# A minibinder against a phenylacetic acid degradation protein

The surface we are looking at is a stretch of beta sheet and its neighboring loops on a phenylacetic acid degradation protein from Gammaproteobacteria. An 81-residue minibinder covers it. Every structure and every shift in binding here comes from computation, and none is an experimental observation.

The target: MSEAEHRIWKILRGEEPLAQCSELLGMSVVEITPGGGRMIFKYQPTEAMTNPKGFVQGGFVTAMLDDVMAPALISTCEPETSIPTLEIKTSFIKGVQPGPVLAEAWIVQKARTVAFMAAELKSLEGELLASASATFRIITP

The starting binder: MKVEDITLKGVRIRIIAPSSFEFSDELREKLKSNVDEVIEAEDLKAKLAEILGPDYEVLDAELRRNGDEVTRLEIILKRPQ

This is the structural model for those sequences.
Amino acid sequence: MSEAEHRIWKILRGEEPLAQCSELLGMSVVEITPGGGRMIFKYQPTEAMTNPKGFVQGGFVTAMLDDVMAPALISTCEPETSIPTLEIKTSFIKGVQPGPVLAEAWIVQKARTVAFMAAELKSLEGELLASASATFRIITP
Amino acid sequence: MKVEDITLKGVRIRIIAPSSFEFSDELREKLKSNVDEVIEAEDLKAKLAEILGPDYEVLDAELRRNGDEVTRLEIILKRPQ
Repeated sequence: MSEAEHRIWKILRGEEPLAQCSELLGMSVVEITPGGGRMIFKYQPTEAMTNPKGFVQGGFVTAMLDDVMAPALISTCEPETSIPTLEIKTSFIKGVQPGPVLAEAWIVQKARTVAFMAAELKSLEGELLASASATFRIITP
Repeated sequence: MKVEDITLKGVRIRIIAPSSFEFSDELREKLKSNVDEVIEAEDLKAKLAEILGPDYEVLDAELRRNGDEVTRLEIILKRPQ
């Protein structure tokens, strides 16, 4: 432990509860790059998230990608920073079925008041299922 | 992250872990000795946790089948903090 850090770090270390949306999506931390900026999480979409054909609805796929991008960015930010999502674009490459998936997110470009993020969702076999790019606002207190 | 792919008794096993994880002969032997029990388990994650013991945390696991035959087992592991 060193200087003051954003609260996200306590959550990621398991010292505070996950956000309810991350719990809903079945999030667990797989790997965090030291210092933040890049993260790999496991998600667990459920049967309740599926369309009539049994594939996870695109909105839930996007939610997982948004969920992993936020900690990847905010882990590099000062305490009390908020980072609302301004825009997210998801490409749905292959159908996602209920069960474990891996999401990886990283910073493409971080400026003072905005950041551009990218993320990918993959099966445990490594197949690319979806990708996203996003713009986040950076709001310091 | 790290990935190790091994084949045990005709089942291809993929182990996914953080970059800091060290794959060991002990881990491989535990899987080798118990693969038949694992692929038949009703609760795959719980069975793996039982077999691998407290030195490992099983984040998730998934079986893949070709018909009735299990062909692949994917496991996400880490060491407890």

The target offers a hydrophobic patch made of Val30, Ile40, Pro100, Leu102 and Leu124, along with the charges of Glu31, Lys42 and Glu125. The binder meets these with three strands, its N-terminus and a short loop. We compare each mutant with the incumbent, the best design so far, on which it is built.

## 1. Arginine 14 to glutamine

We change arginine 14 to glutamine, and the mutant is predicted to bind far more weakly. Arg14, on the binder's second strand, lies against the target's Glu125 and hydrogen bonds to its backbone. With glutamine, no reliable binding arrangement emerges. A shorter, neutral side chain probably serves this acidic loop poorly.

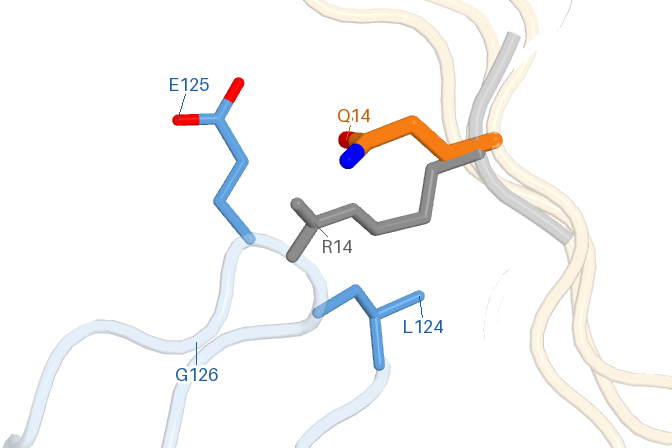
Arginine 14 to glutamine, overlaid on the earlier pose near Leu124, Glu125 and Gly126, with the old side chain gray, the new one orange and target residues blue. In every panel, a dashed line is a polar contact in that particular model; the text counts only contacts that most of the models share.

## 2. Leucine 59 to aspartate

For leucine 59 to aspartate, the predicted effect is strongly negative. Leu59, on the third strand, rests on the target's Val30, whereas the mutant has no dependable placement. A carboxylate is costly to strip of water, and a valine offers it nothing in return, which may explain the loss.

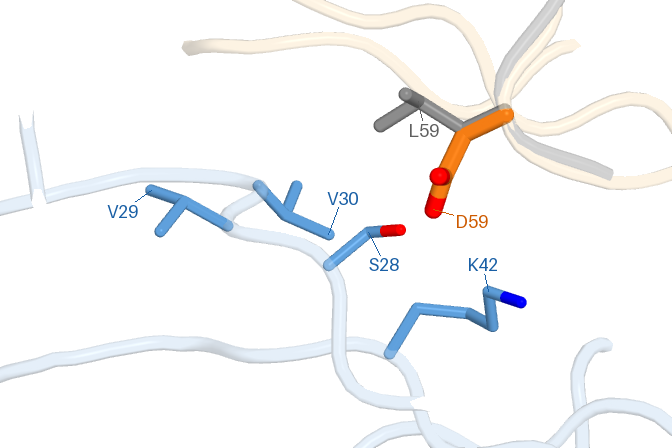
Leucine 59 to aspartate, overlaid on the earlier pose beside the target's Ser28, Val29, Val30 and Lys42.

## 3. Leucine 8 to phenylalanine

Changing leucine 8 to phenylalanine leaves predicted binding essentially unchanged. Neither side chain makes lasting contact with the target from this spot on the first strand, so the ring seems merely tolerated. We keep the leucine.

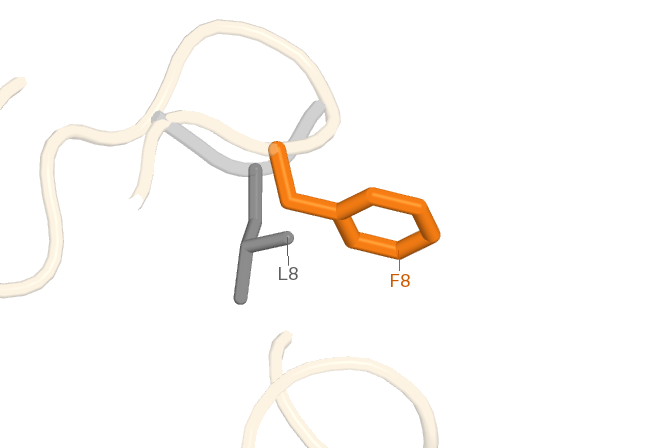
Leucine 8 to phenylalanine, with no target residue near enough to draw.

## 4. Leucine 44 to alanine

With leucine 44 changed to alanine, the mutant outperforms the incumbent in silico. Position 44, in the second helix, has no persistent target contact before or after. Elsewhere, the binder's Leu59 gains contact with Ser28 and a backbone hydrogen bond to Lys42, while its Lys45 comes near the like charge of Lys42. The binder may settle differently, though the contacts give no clear cause. Ala44 is carried forward.

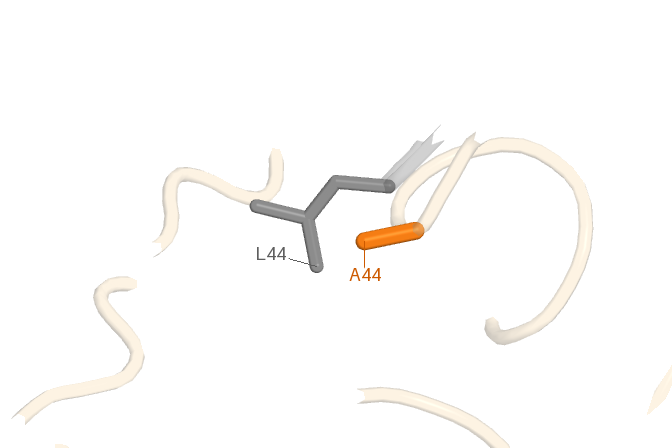
Leucine 44 to alanine, too far from the target for any of its residues to appear.

## 5. Glutamate 74 to serine

Now take glutamate 74 to serine: the predicted effect is positive. On the fourth strand, Glu74 touches the target's Leu124 and Glu125, putting two negative charges close together. Serine keeps the Leu124 contact and hydrogen bonds to Glu125. Relief of repulsion is the likely benefit, and it comes despite Leu59 losing its backbone bond to Lys42. This mutant becomes the incumbent.

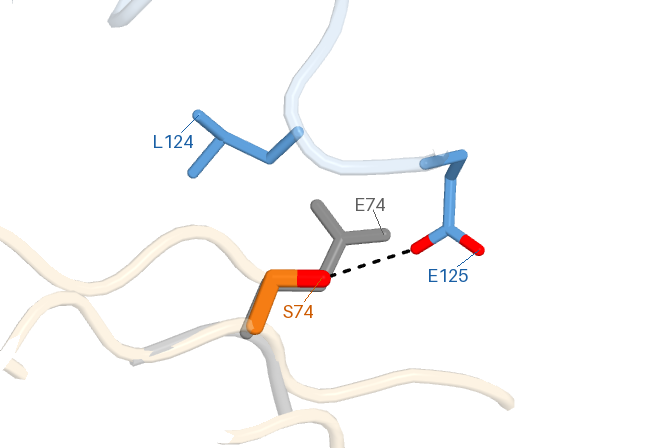
Glutamate 74 to serine, facing the target's Leu124 and Glu125.

## 6. Glutamate 62 to tryptophan, lysine 78 to aspartate

Together, glutamate 62 to tryptophan and lysine 78 to aspartate underperform badly in silico. In the incumbent, Glu62 leans on the target's Pro100 and Lys78 hydrogen bonds to the backbone of Val29. The mutant's position on the target becomes uncertain. Tryptophan may be too bulky, and aspartate cannot donate a bond as lysine does, but we cannot divide the blame.

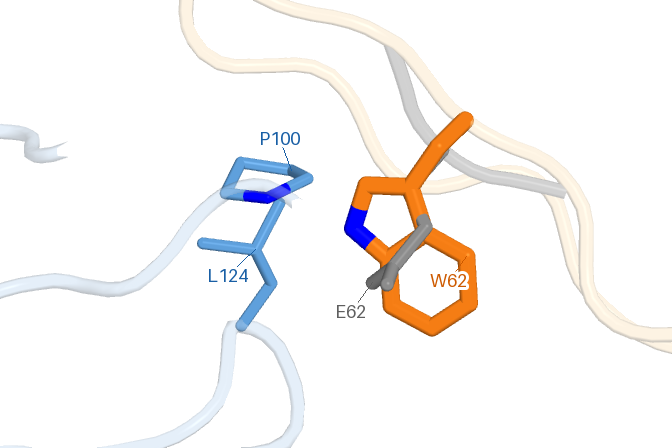
Glutamate 62 to tryptophan, overlaid on the earlier pose next to the target's Pro100 and Leu124.

## 7. Methionine 1 to phenylalanine

Methionine 1 to phenylalanine gives a mutant predicted to bind more weakly. Met1 lies across the target's Ile40 and Leu102 and makes a backbone hydrogen bond to Glu31. Phenylalanine keeps that bond and Ile40 but loses Leu102. The binder's Pro18 and Ile76 pick up contacts, while Leu59 leaves Ser28. A flexible chain apparently fits here better than a rigid ring.

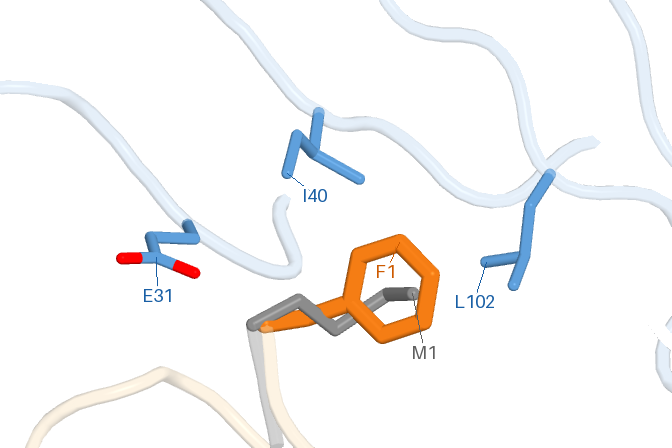
Methionine 1 to phenylalanine, among the target's Glu31, Ile40 and Leu102.

## 8. Proline 18 to leucine, serine 19 to glycine

We pair proline 18 to leucine with serine 19 to glycine, and the predicted effect is sharply negative. In this binder loop, Pro18 only grazes the target's Val30 and Glu31, while Ser19 hydrogen bonds to Glu31 through both backbone and side chain. The mutant yields no trustworthy complex. Losing the hydroxyl could matter, as could loosening the loop, which either change might do.

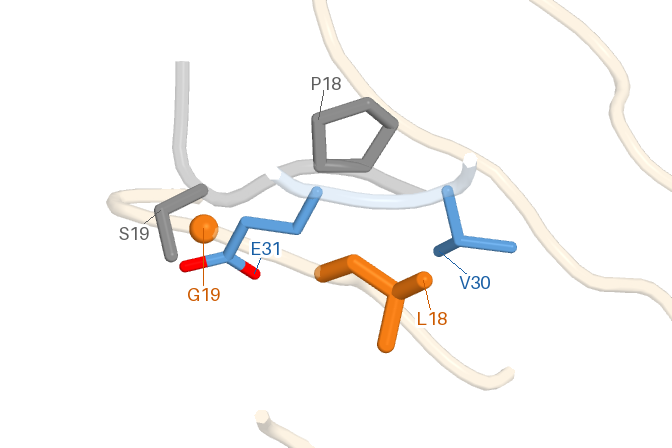
Proline 18 to leucine and serine 19 to glycine, by the target's Val30 and Glu31.

## 9. Aspartate 60 to tyrosine

The mutant with aspartate 60 changed to tyrosine underperforms in silico. Asp60, on the third strand, touches the target's Pro100 and forms a salt bridge with Lys42. Tyrosine touches both and reaches Leu124, but gives up the charge pair. The binder's Glu62, Arg72 and Ser74 also lose packing, though Pro18 gains some. The ring seems not to repay what it displaces.

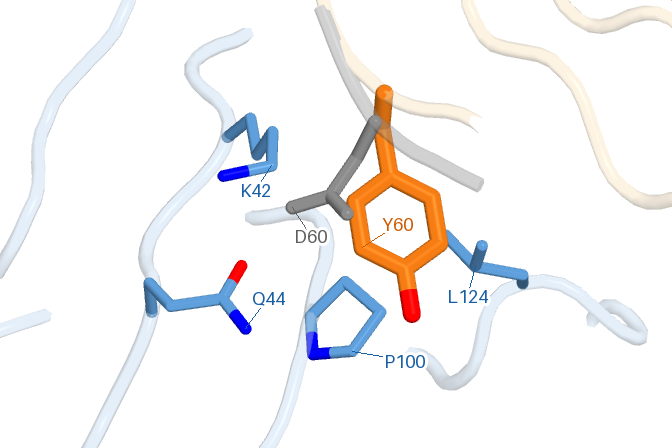
Aspartate 60 to tyrosine, with the target's Lys42, Gln44, Pro100 and Leu124.

## 10. Leucine 59 to histidine, serine 74 to asparagine

Combine leucine 59 to histidine with serine 74 to asparagine, and the binder is predicted to bind much more weakly. His59 hydrogen bonds to the target's Ser28 and the backbone of Val29, but leaves Val30, and the binder's Lys78 loses its own bond to Val29. Asn74 makes the same contacts as serine. Suspicion therefore falls on position 59, although this pair cannot prove it.

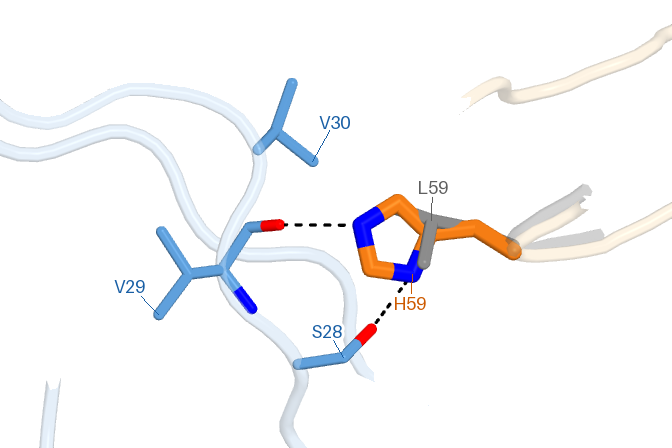
Leucine 59 to histidine, alongside the target's Ser28, Val29 and Val30.

## 11. Isoleucine 76 to tyrosine

Isoleucine 76 to tyrosine has a large negative predicted effect. From the fourth strand, Ile76 nestles against the target's Lys42 and Leu124, in the middle of the interface. With tyrosine, the binder finds no convincing fit. The ring may be too large, or its hydroxyl unwelcome.

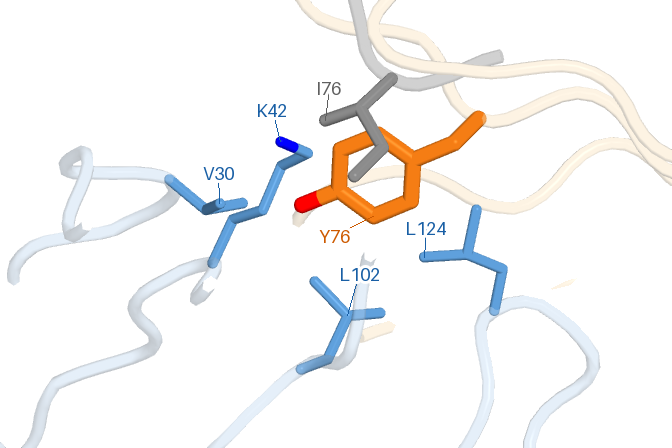
Isoleucine 76 to tyrosine, surrounded by the target's Val30, Lys42, Leu102 and Leu124.

## 12. Isoleucine 16 to asparagine

When we change isoleucine 16 to asparagine, the mutant is about level with the incumbent in silico. Ile16, on the second strand, covers the target's Leu102 and Leu124. Asparagine keeps Leu102 and hydrogen bonds to the backbone of Leu124, with small rearrangements elsewhere. The new bond plausibly offsets the lost hydrophobic contact. Isoleucine stays.

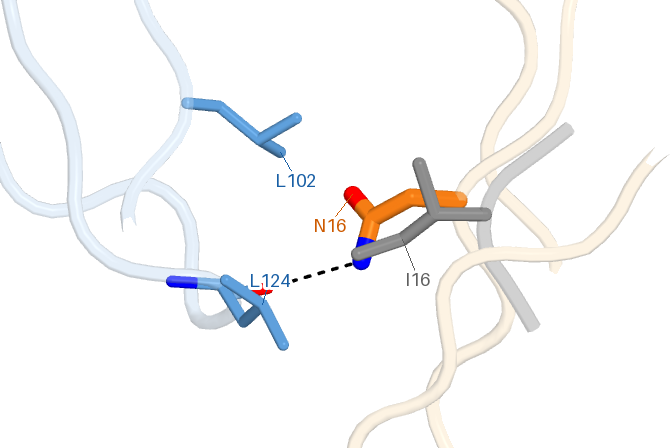
Isoleucine 16 to asparagine, against the target's Leu102 and Leu124.

## 13. Isoleucine 76 to phenylalanine

Changing isoleucine 76 to phenylalanine, we get a mutant that underperforms by a wide margin in silico. Where isoleucine sits against the target's Lys42 and Leu124, a ring again leaves the complex poorly defined. Phenylalanine has no hydroxyl, so bulk or shape is the likelier problem for both aromatics.

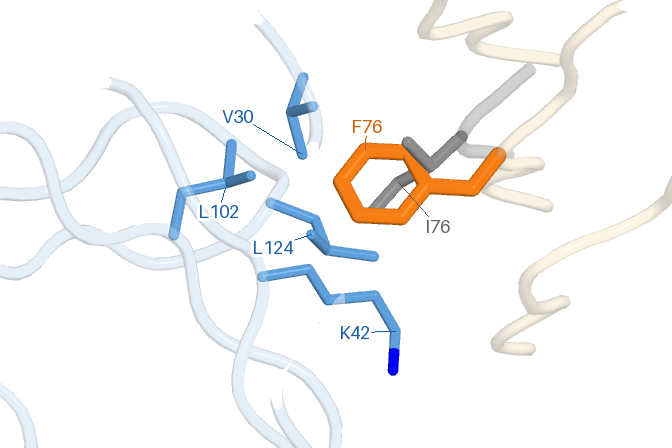
Isoleucine 76 to phenylalanine, amid the target's Val30, Lys42, Leu102 and Leu124.

## 14. Leucine 59 to glutamate

The predicted effect of leucine 59 to glutamate is negative. Glutamate hydrogen bonds to the target's Ser28 and reaches Lys42 for a salt bridge, but gives up leucine's packing on Ser28 and Val30. The binder's Met1 does gain contact with Val30. Even so, a sensible charge pair appears to be worth less here than a hydrophobic side chain.

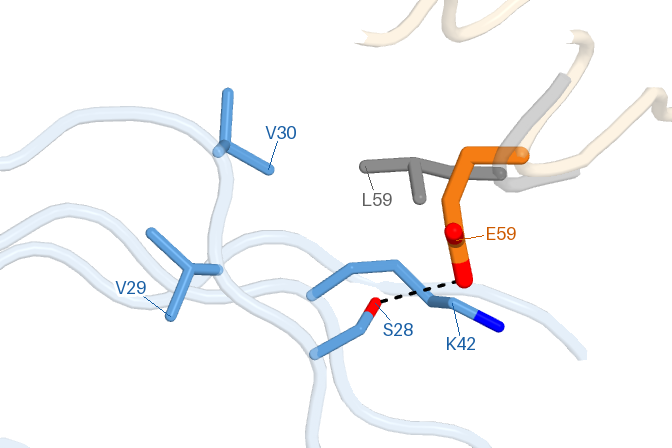
Leucine 59 to glutamate, near the target's Ser28, Val29, Val30 and Lys42.

## 15. Arginine 14 to lysine

With arginine 14 changed to lysine, the mutant is predicted to bind more weakly. Like arginine in the incumbent, lysine hydrogen bonds to the target's backbone at Leu124 and Glu125, but it no longer lies against Glu125. The binder's Met1 also loses Leu102, while Leu59 regains its backbone bond to Lys42. Taken with glutamine, this suggests that charge helps and that arginine's broad, flat guanidinium group adds something more.

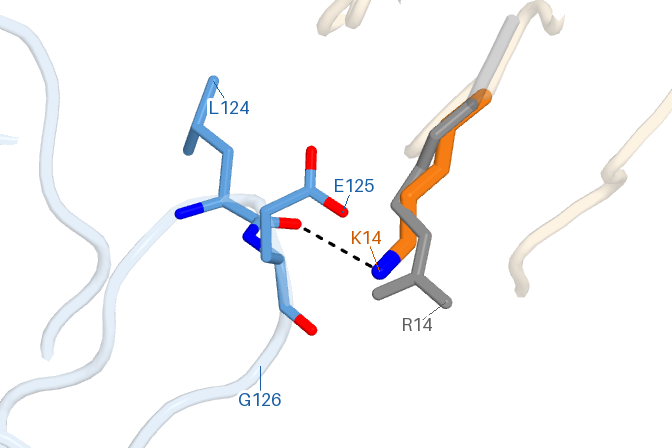
Arginine 14 to lysine, at the target's Leu124, Glu125 and Gly126.

## 16. Leucine 59 to asparagine

Leucine 59 to asparagine underperforms the incumbent in silico. Asparagine hydrogen bonds to the target's Ser28 but abandons Val30, and the binder's Lys78 lets go of Val29. Because asparagine is neutral, charge alone cannot account for the results at position 59. What the replacements seem to share is the loss of leucine's nonpolar cover over Val30.

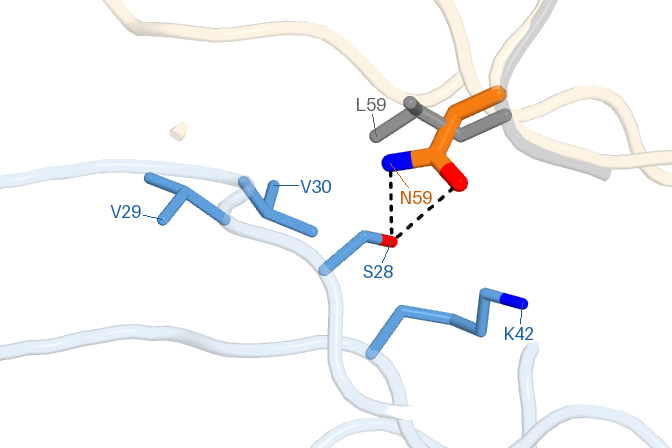
Leucine 59 to asparagine, next to the target's Ser28, Val29, Val30 and Lys42.

## 17. Serine 74 to threonine, isoleucine 76 to threonine

For serine 74 to threonine together with isoleucine 76 to threonine, the predicted effect is heavily negative. Thr74 still touches the target's Leu124 but lacks the hydrogen bond to Glu125. Thr76 loses Lys42 and only brushes Val30 and Leu124. An underfilled center is a plausible cause, though either change could contribute.

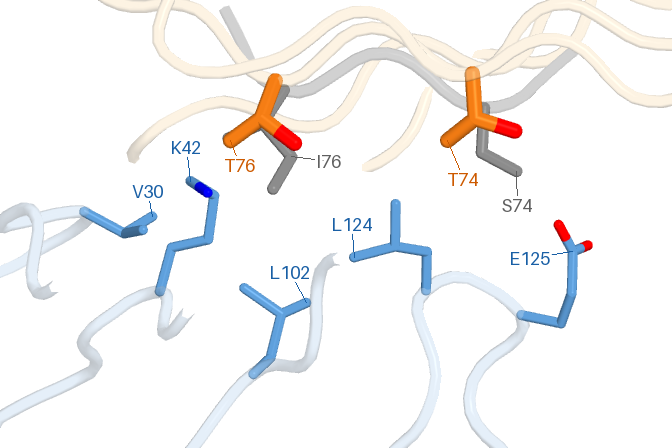
Serine 74 and isoleucine 76, each changed to threonine, with the target's Val30, Lys42, Leu102, Leu124 and Glu125.

## 18. Glutamate 62 to serine, serine 74 to phenylalanine

We change glutamate 62 to serine and serine 74 to phenylalanine, and the mutant is predicted to bind more tightly. Ser62 largely withdraws from the target's Pro100, while Phe74 trades a hydrogen bond for packing across Leu124 and Glu125. The binder's Arg64 forms a salt bridge with Glu125 and Pro18 settles on Glu31, though Asp60 loses its salt bridge and Arg14 and Arg72 stop packing on Glu125. The ring may bury more surface, and serine may make room or usefully remove a negative charge. We cannot separate these effects, and both changes are kept.

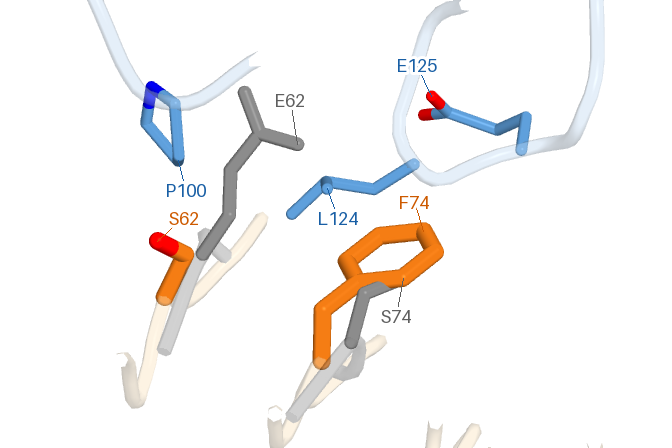
Glutamate 62 to serine and serine 74 to phenylalanine, opposite the target's Pro100, Leu124 and Glu125.

## What this target wants

The best design overall carries leucine 44 to alanine, glutamate 62 to serine and glutamate 74 to phenylalanine. It is predicted to bind far more tightly than the start, with a confidently modelled interface.

Its sequence: MKVEDITLKGVRIRIIAPSSFEFSDELREKLKSNVDEVIEAEDAKAKLAEILGPDYEVLDASLRRNGDEVTRLFIILKRPQ

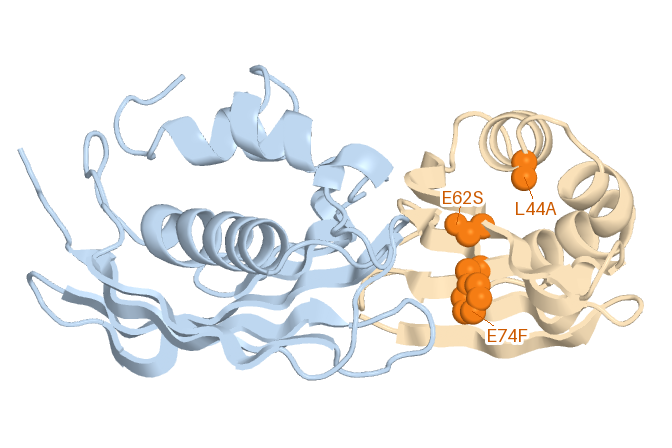
The whole final complex, with the target pale blue, the binder pale orange and the side chains that differ from the start as orange spheres.

The predictions favor aliphatic side chains at the binder's key packing positions: Met1 over the target's Ile40 and Leu102, Leu59 over Val30, and Ile76 against Lys42. Position 16 is more forgiving and accepts isoleucine or asparagine.

Around the target's Glu125, they favor the binder's Arg14 on the loop backbone and an uncharged residue at 74, best of all phenylalanine paired with Ser62, with Arg64 supplying a salt bridge. Asp60 is preferred to tyrosine beside the target's Lys42. The binder's Pro18 and Ser19 at Glu31, and its Lys78 at Val29, look worth keeping, though they are tested only in paired changes. Ala44 helps from outside the interface, for reasons that remain unclear.

What the predictions tell us to avoid is a ring at 1 or 76, a polar residue at 59, a shorter substitute for Arg14, and a negative charge at 74 facing the target's Glu125.